Researcher: The target is a putative pterin-4-alpha-carbinolamine dehydratase from bacteria, and the sequence may cover one domain of it. The binder is a 74-residue minibinder.
Target sequence: MDLLPDNEIESRLADADGWKREGDAIVKTFKNDDFVGSVRFVDALVEPAEDMGHHPDLELSWDEVTVSITNHAAGGLTEADFELAKRIDQLAARS
Starting binder sequence: DEELELVEEEESRDSKGGEFEYEMYRRGDQLFVDIYLIDKNGDPARIKIEFNATEENRELLRRLVERLKEKVLR

Predicted structure:
């Protein structure tokens, strides 16, 4: 996977509702009903991450889950990061 | 005045390269969990969890951790 140039990152972020660039990662916070809901959301992320072989970094604080996606091996953002973000958005929309 | 106290930790590895590290800290009535994992393909992830230290929340976390270990260390 090749690192995306900044203009490609900006273009993809414009289509990735709620995702923001933070350094070498894209980040979005998902709000849930309570801690149970946050745990269920994290548990539901396992399948898409395994399907892609690409896992997000997660911060679960009470009723919020903050998802941070970067390609650790490449040292930045790649197309796979945005594909994972799209799958996570699709999963969140199904609840 | 309250300090983070380590209350639980675990490290697991499998023969295929999967790794799982887990530490739980307490400060008052809050728990902080720091999970570092590497799946069987070498892809790392960091998971941080903060929650109130109720028995329900501890059990819920315990079940999530077991599911994560199962997926990573197969």
């Amino acid at each position: 996977m090749d690192l995306l140039p900044d203009n490609e990152i900006e273009s993809r972020l414009a289509d990735a509702d709620g995702w923001k660039r933070e350094g070498d990662a894209i980040v979005k916070t998902f709000k849930n009903d309570d801690f149970v809901g946050s745990v269920r959301f994290v548990d539901a992320l396992v399948e898409p991450a395994e399907d892609m072989g690409h896992h997000p970094d997660l911060e679960l604080s009470w009723d919020e889950v903050t998802v941070s996606i970067t390609n650790h091996a490449a040292g930045g953002l790649t197309e796979a990061d945005f594909e994972l973000a799209k799958r996570i958005d699709q999963l969140a929309a199904r609840s | 005045d309250e300090e983070l106290e380590l209350v639980e930790e675990e490290e697991s590895r499998d023969s295929k390269g999967g790794e799982f590290e887990y530490e739980m800290y307490r400060r008052g009535d809050q728990l902080f969990v720091d999970i570092y994992l590497i799946d069987k393909n070498g892809d790392p992830a960091r998971i941080k969890i903060e929650f109130n230290a109720t028995e329900e929340n501890r059990e819920l976390l315990r079940r999530l951790v077991e599911r994560l270990k199962e997926k990573v260390l197969r």
What does the site look like?

Modeller: It combines a helix, a strand and the loop between them. The target's helix offers a nonpolar face, F35, V36, V39, V42 and V46, with acidic D43 and E50 alongside. Its strand runs from D57 to S61, the loop before it carries H54 and H55, and W62 and H72 sit nearby. The starting binder lays its fourth strand along the target's strand, joined by backbone hydrogen bonds, and rests its long helix on the target's helix. Structures and binding changes alike are computed here; no experiment has confirmed the direction of any of them.

Researcher: The first trial is E50K, on the binder's fourth strand. What does the old residue do?

Modeller: E50 of the binder pairs through its backbone with the target's L60 and W62. With lysine there, predicted binding is reduced. K50 keeps the backbone bond to L60 and lays its side chain on W62, but the backbone bond to W62 is gone, and binder P44 no longer touches H72. The weakened strand pairing may be the cost. The starting design remains the current lead.

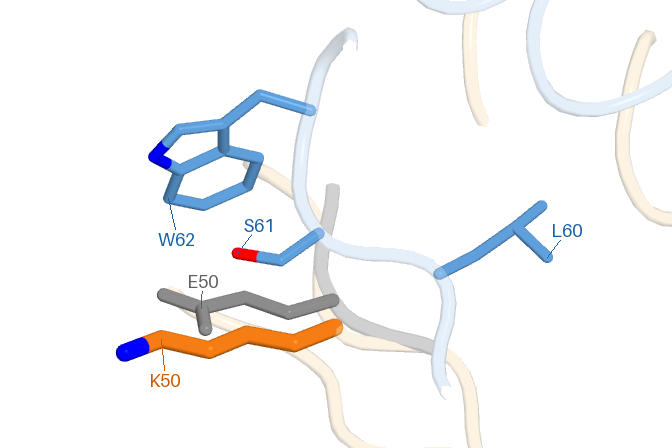
Close-up of E50K near the target's L60, S61 and W62, with the old side chain in gray, the new one in orange and the target in blue. These views use one predicted model apiece and draw its polar contacts as dashes; the text follows the consensus of the predictions, so the two can differ.

Researcher: Next is K48M/N52L/R67Y, two strand mutations and one on the helix.

Modeller: K48 pairs by backbone with L58 and L60 and lies over E59. N52 rests on W62, and R67 forms a salt bridge with the target's D43. The triple mutation is strongly disfavored by the calculation: the model no longer settles on a reliable way of docking, so there are no new contacts to read. Losing R67's positive charge beside an acid is a plausible part of the problem, but the three changes can't be separated. The lead stays.

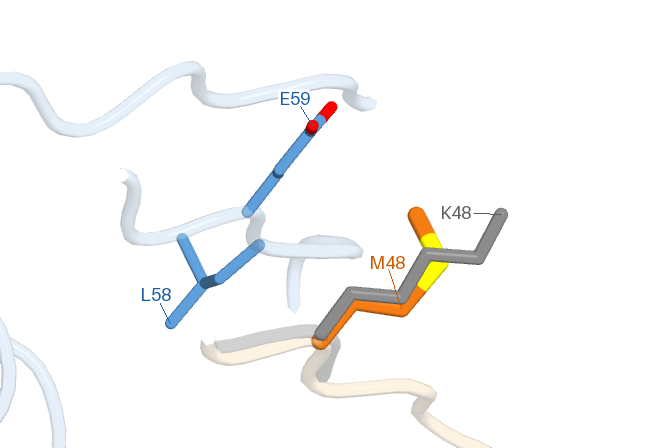
Close-up of K48M, with the target's L58 and E59.

Researcher: Now D43N/F51D/L64P. Which contacts are at stake?

Modeller: The binder's D43 hydrogen-bonds to H55, both its side chain and its backbone. F51 sits against F35, and L64, on the helix, covers V39, V42 and the target's D43. This trial is predicted to destabilize the complex. N43 bonds to the backbone of G53 instead, D51 lies near F35 and W62, and P64 loses V42. Elsewhere L68 gains V46, while R67 no longer packs on the target's D43. An acid against aromatic rings and a proline within a helix are both unpromising, though neither can be blamed alone. The lead is unchanged.

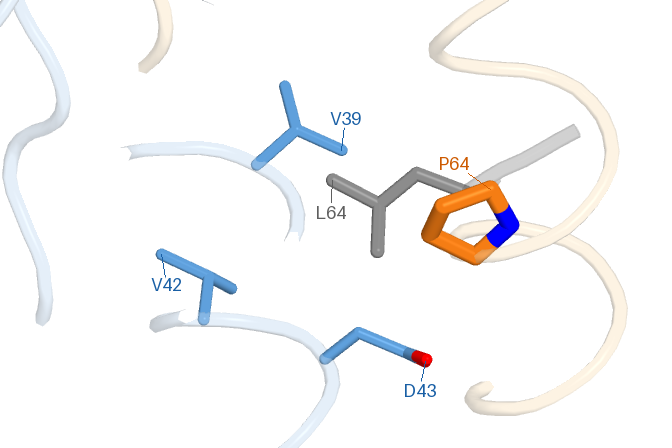
Close-up of L64P, with V39, V42 and D43 of the target.

Researcher: K71A is a single mutation near the end of the binder's helix. What does the lysine do there?

Modeller: Its side chain lies on V46. Taking it away improves predicted binding, and K71A becomes the current lead. A71 now rests against the target's E50, R67 extends onto V46, and the binder's D43 gains contact with H54. The smaller side chain perhaps leaves room for R67 to cover V46.

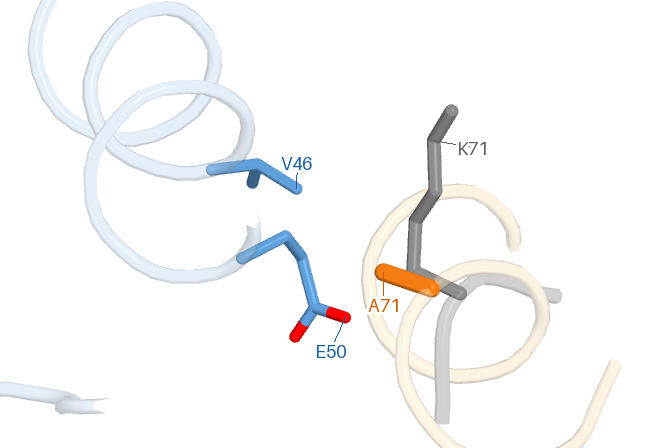
Close-up of K71A, beside the target's V46 and E50.

Researcher: On that lead, the trial is Y25F/E50K/F51G. E50K returns, now in company.

Modeller: Y25 has no steady contact with the target. The binder's E50 holds its backbone bonds to L60 and W62 and also hydrogen-bonds to S61, while F51 packs on F35. The combination is favored by the calculation and is carried forward. This time K50 keeps both backbone bonds and also covers W62. G51 only grazes F35 and W62, but L61 now reaches F35, L60 reaches V39 and A45 reaches H55; D43 loses its bond to the side chain of H55. Removing the bulky F51 may let the helix leucines fit better, but the trial doesn't isolate any of the three.

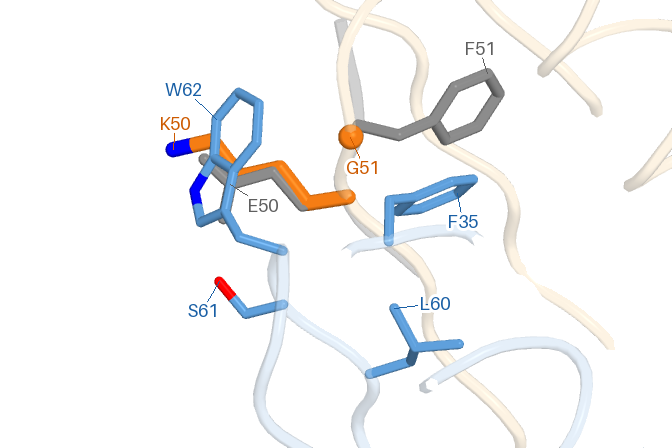
Close-up of E50K/F51G, with F35, L60, S61 and W62 of the target.

Researcher: Then D43G/A45G/L64H, which trims two strand side chains and puts a histidine on the helix.

Modeller: D43 of the binder bonds to H54 and to the backbone of H55, A45 touches H55, and L64 covers V39, V42 and the target's D43. Predicted affinity decreases sharply, and the model finds no dependable docked arrangement. The mutations remove an acid from beside two histidines and place a polar ring where a nonpolar side chain met valines. Either could contribute. The lead stays as it was.

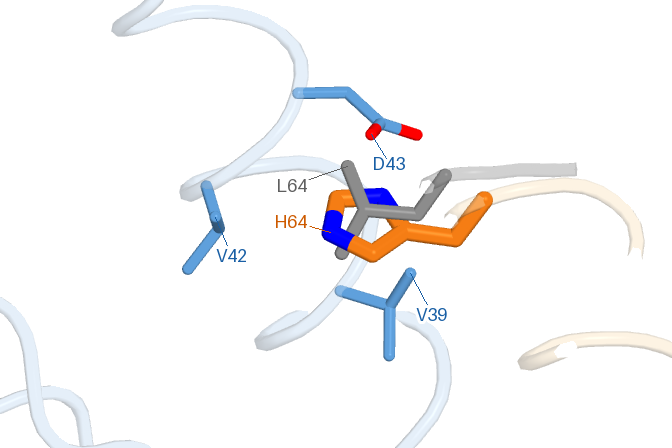
Close-up of L64H, with V39, V42 and D43 of the target.

Researcher: N52P is a lone mutation at the end of the fourth strand. How much does N52 contribute?

Modeller: Very little; it just grazes W62. Proline there is predicted to stabilize the complex, and N52P joins the current lead. P52 packs on both F35 and W62, a sensible match between a nonpolar ring and aromatic neighbors. L37 also gains H55, L61 gains V39, and N41 bonds to the backbone of G53. In exchange, D43 loses its bond to the backbone of H55 and K50 moves off W62.

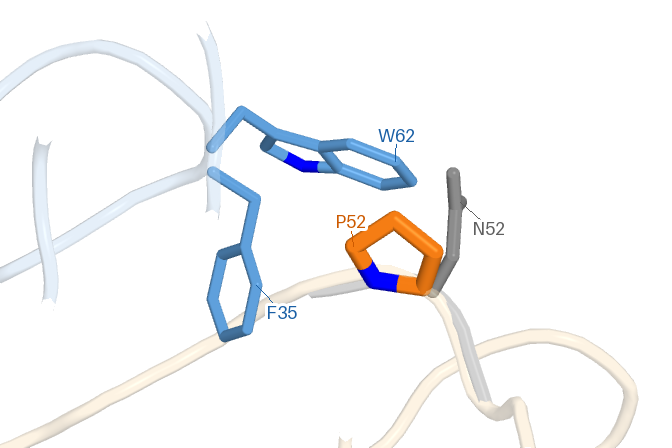
Close-up of N52P, next to the target's F35 and W62.

Researcher: V72I adds one carbon near the end of the helix. Does V72 touch anything?

Modeller: Only lightly, at the target's E50 and H55. Predicted binding is unchanged, and the lead is kept. I72 makes firmer contact with H55, as a slightly larger side chain might, but this alone doesn't register as a gain.

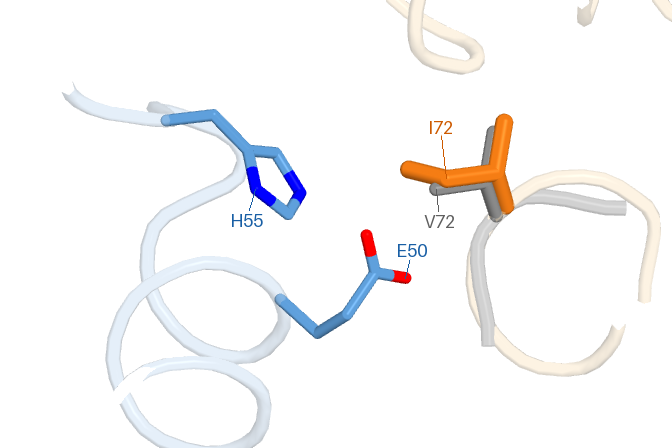
Close-up of V72I, with E50 and H55 of the target.

Researcher: K40Y swaps a charged loop residue for an aromatic one. What is K40's role?

Modeller: It forms a salt bridge with the target's E50. Even without it, predicted affinity holds level, and the lead stays. Y40 hydrogen-bonds to the backbone of E50 instead. The binder's D43 regains H54 and the backbone of H55, but L61 slips off V39 and D39 comes near the target's E50, acid facing acid. Gains and losses seem to balance.

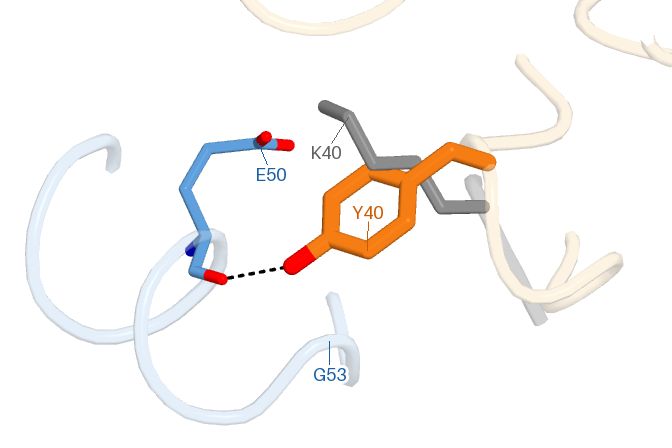
Close-up of K40Y, with the target's E50 and G53.

Researcher: L61K puts a charge on the helix. What does L61 touch?

Modeller: F35 and V39, both nonpolar. The lysine is strongly disfavored by the calculation, and the lead is retained. K61 still lies on F35 but leaves V39, L60 also loses V39, and L68 loses V46. A new bond from D39 to H55 doesn't make up for this. A charged side chain is probably a poor partner for this greasy patch, and since the mutation is alone, the effect belongs to it.

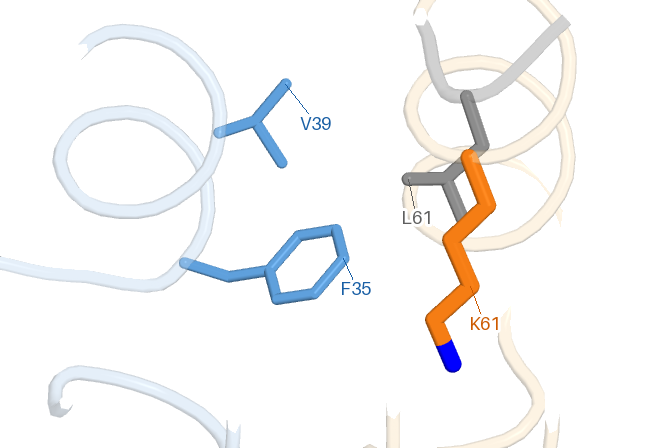
Close-up of L61K, with F35 and V39 of the target.

Researcher: Now Q30R/I47F/P52I, spread over the third and fourth strands.

Modeller: Q30 lies on W62, I47 on L58, and P52 on F35 and W62. Predicted binding is reduced, so the lead stands. R30 keeps W62, and F47 keeps L58 while adding V42, but I52 holds only W62. K50 gains S61, and D39 and D43 gain bonds to H55, whereas N41 loses G53 and L61 loses V39. The lost cover over F35 may matter, though the three mutations come together and F47's contacts look good on paper.

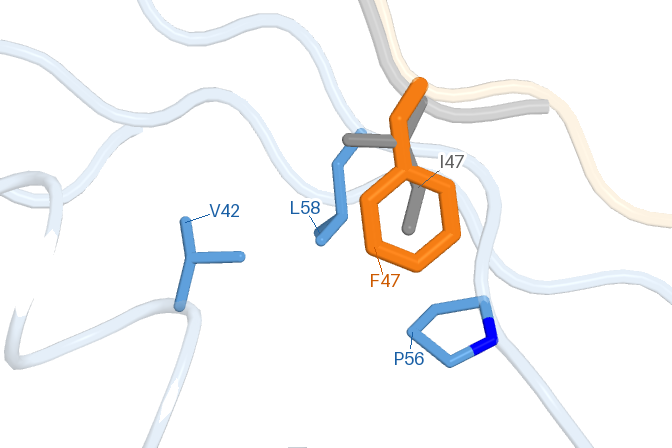
Close-up of I47F, with the target's V42, P56 and L58.

Researcher: K40R/K48M/P52Q revisits three positions. What does each hold in the current lead?

Modeller: K40 bridges to the target's E50, K48 pairs through its backbone with L58 and L60, and P52 covers F35 and W62. The calculation sees no real difference, and the lead isn't replaced. R40 keeps the salt bridge and M48 keeps the strand pairing. Q52 gives up F35, which L60 picks up, while L61 leaves V39. The preserved charge and backbone bonds may explain the tolerance.

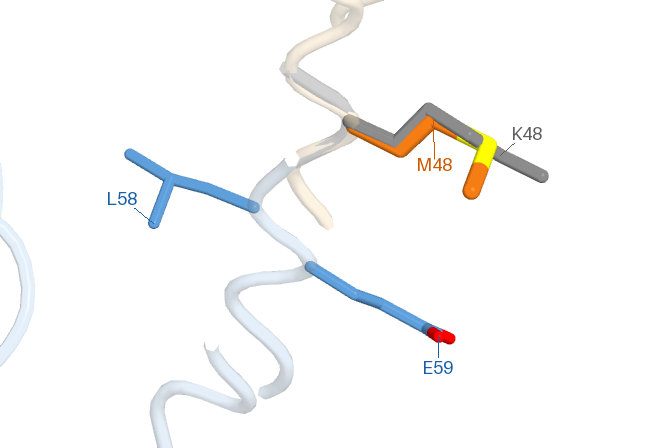
Close-up of K48M, with L58 and E59 of the target.

Researcher: Q30I/P44T/V72I brings back V72I alongside two strand mutations.

Modeller: Q30 rests on W62, P44 on H72, and V72 grazes the target's E50 and H55. Predicted affinity increases, and all three mutations enter the current lead. I30 stays on W62, I72 packs on H55, and T44 has only light contacts with H55, H72 and the target's D57. The binder's D43 again meets H54 and the backbone of H55, although K40's salt bridge and N41's bond to G53 disappear. A nonpolar side chain on W62 may help. V72I alone made no difference earlier, but the trial can't divide credit among the three.

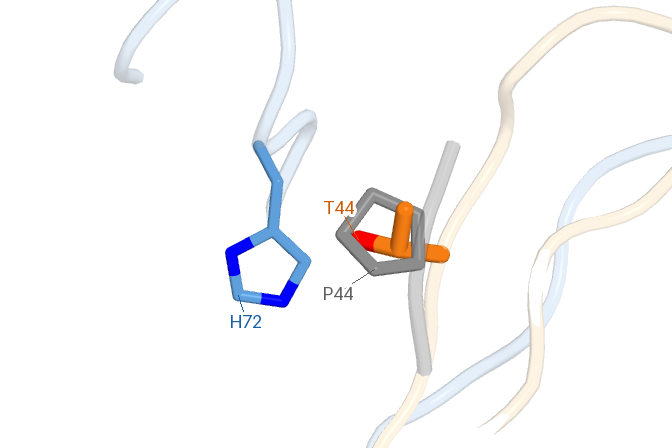
Close-up of P44T, near H72 of the target.

Researcher: D43S/G51V/A71H comes next. What does D43 hold now?

Modeller: The binder's D43 bonds to H54 and to the backbone of H55 and packs on both histidines. G51 grazes F35 and W62, and A71 sits on the target's E50. This trial is predicted to destabilize the complex severely, and the lead stays. S43 merely skims G53, H54 and H55. V51 packs on F35, but P52 loses it, and L64 lets go of V42 and the target's D43. H71 shifts to V46. Serine lacks the acid's negative charge and is smaller, a likely but unisolated factor.

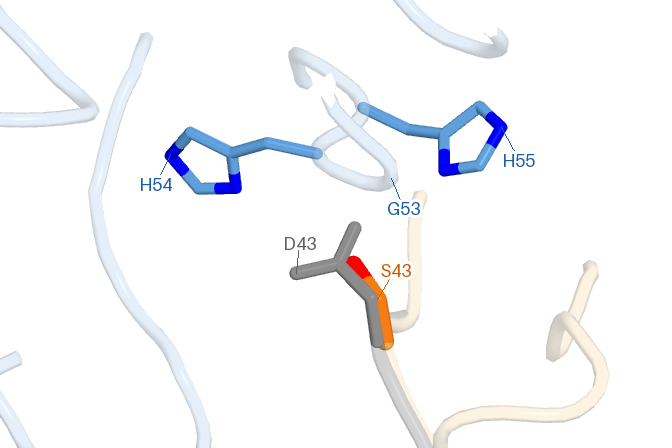
Close-up of D43S, with G53, H54 and H55 of the target.

Researcher: R67K exchanges one positive side chain for another. What does R67 touch?

Modeller: It packs on V46 and the target's D43, with a salt bridge to that acid. Predicted binding is essentially the same with lysine, so the lead isn't changed. K67 keeps all of those contacts and adds a bond to the backbone of D43. Keeping the positive charge is the simplest explanation.

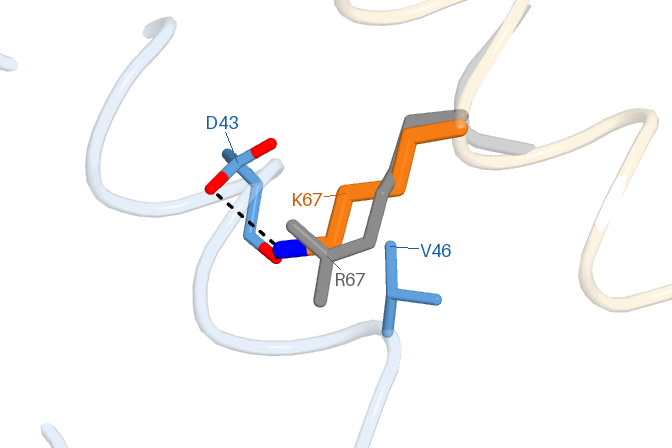
Close-up of R67K, with the target's D43 and V46.

Researcher: And R46L/P52V/L61K?

Modeller: R46 bonds through its backbone to L58 and the target's D57, P52 covers F35 and W62, and L61 packs on F35. Predicted affinity falls steeply, leaving the lead in place. L46 keeps both backbone bonds, but V52 loses F35 and K61 has no steady contact. L37 and A45 leave H55, and L68 leaves V46. L61K alone did similar harm on an earlier lead, so it probably weighs heavily here.

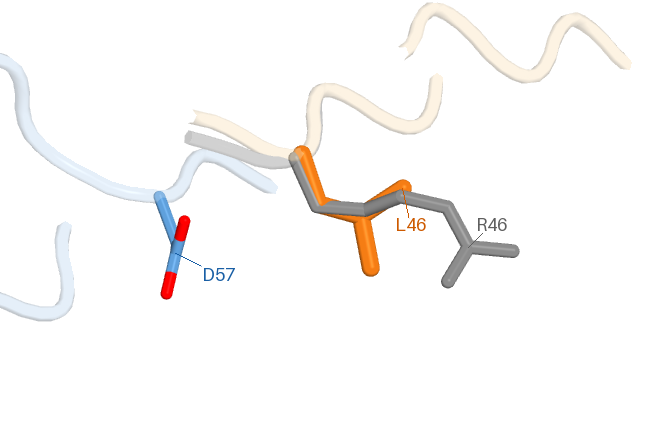
Close-up of R46L, with D57 of the target.

Researcher: D43S/L61K/R67E changes three positions we've already met.

Modeller: In the lead, D43 holds H54 and H55, L61 covers F35, and R67 bridges to the target's D43. The trio is heavily disfavored by the calculation and isn't adopted. S43 barely reaches G53 and H55, K61 stays on F35, E67 sets a negative charge near the target's D43, and L37 loses H55. Like charges should repel, and L61K is costly by itself, but the shares remain unknown.

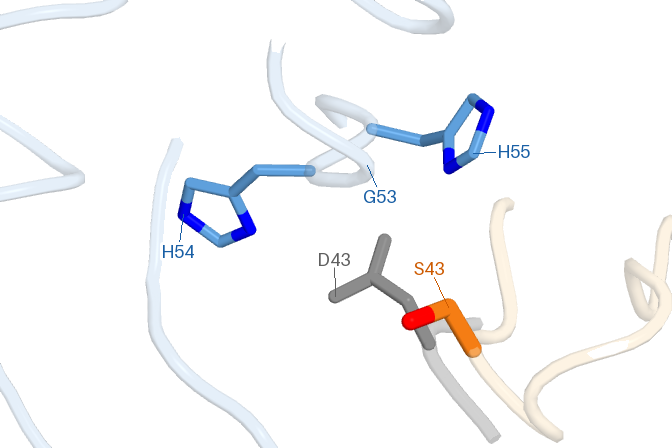
Close-up of D43S, with the target's G53, H54 and H55.

Researcher: L61V keeps that position nonpolar but makes it smaller. What happens?

Modeller: L61 packs on F35, and so does V61. Predicted binding stays about level, and the lead is kept. Retaining a nonpolar side chain seems to be enough here.

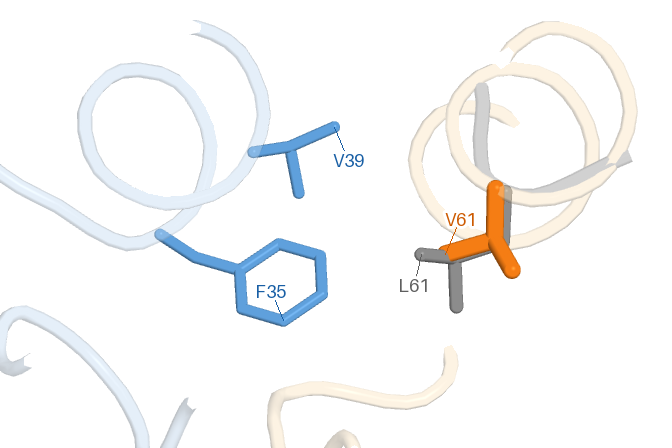
Close-up of L61V, with F35 and V39 of the target.

Researcher: That is the last trial. Which design stands as the overall best?

Modeller: The one from the Q30I/P44T/V72I trial, which also carries K71A, Y25F/E50K/F51G and N52P. Its predicted binding is far better than the starting design's, and its modelled interface is confident.
Final binder sequence: DEELELVEEEESRDSKGGEFEYEMFRRGDILFVDIYLIDKNGDTARIKIKGPATEENRELLRRLVERLKEAILR

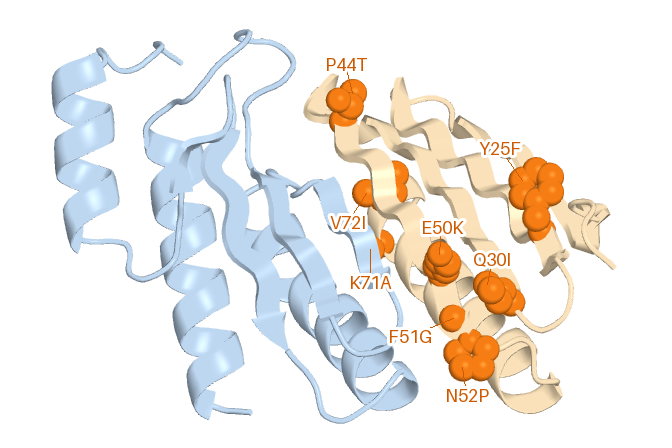
The whole final complex, with the target in pale blue, the binder in pale orange and the side chains that differ from the start as orange spheres.

Researcher: So what does this target want from a binder?

Modeller: The predictions favor a strand paired with the target's L58, L60 and W62, and a nonpolar helix face on F35, V39, V42 and V46. On that face, position 61 should stay nonpolar: valine is tolerated, lysine is not. L64 looks similar, since proline and histidine appear only in losing trials, though always in company.

Charge matters at the edges. Position 67 wants a positive side chain facing the target's D43; arginine and lysine serve equally, while tyrosine and glutamate occur only in combinations that fail badly. An acid at 43 suits H54 and H55, and every trial replacing it does worse, though never as a lone mutation. K40's salt bridge seems dispensable.

Near F35 and W62, proline at 52 is a clear predicted gain. Glutamine is tolerated in one combination; leucine, isoleucine and valine appear only in losing ones. Alanine at 71 beats lysine. Lysine at 50 depends on its surroundings: it hurts alone in the starting design, yet belongs to a winning trio later. Isoleucine at 30 and glycine at 51 also arrive in winning groups, so their own worth stays open.

Above all, avoid putting charge on the nonpolar helix face, or a negative charge beside the target's D43.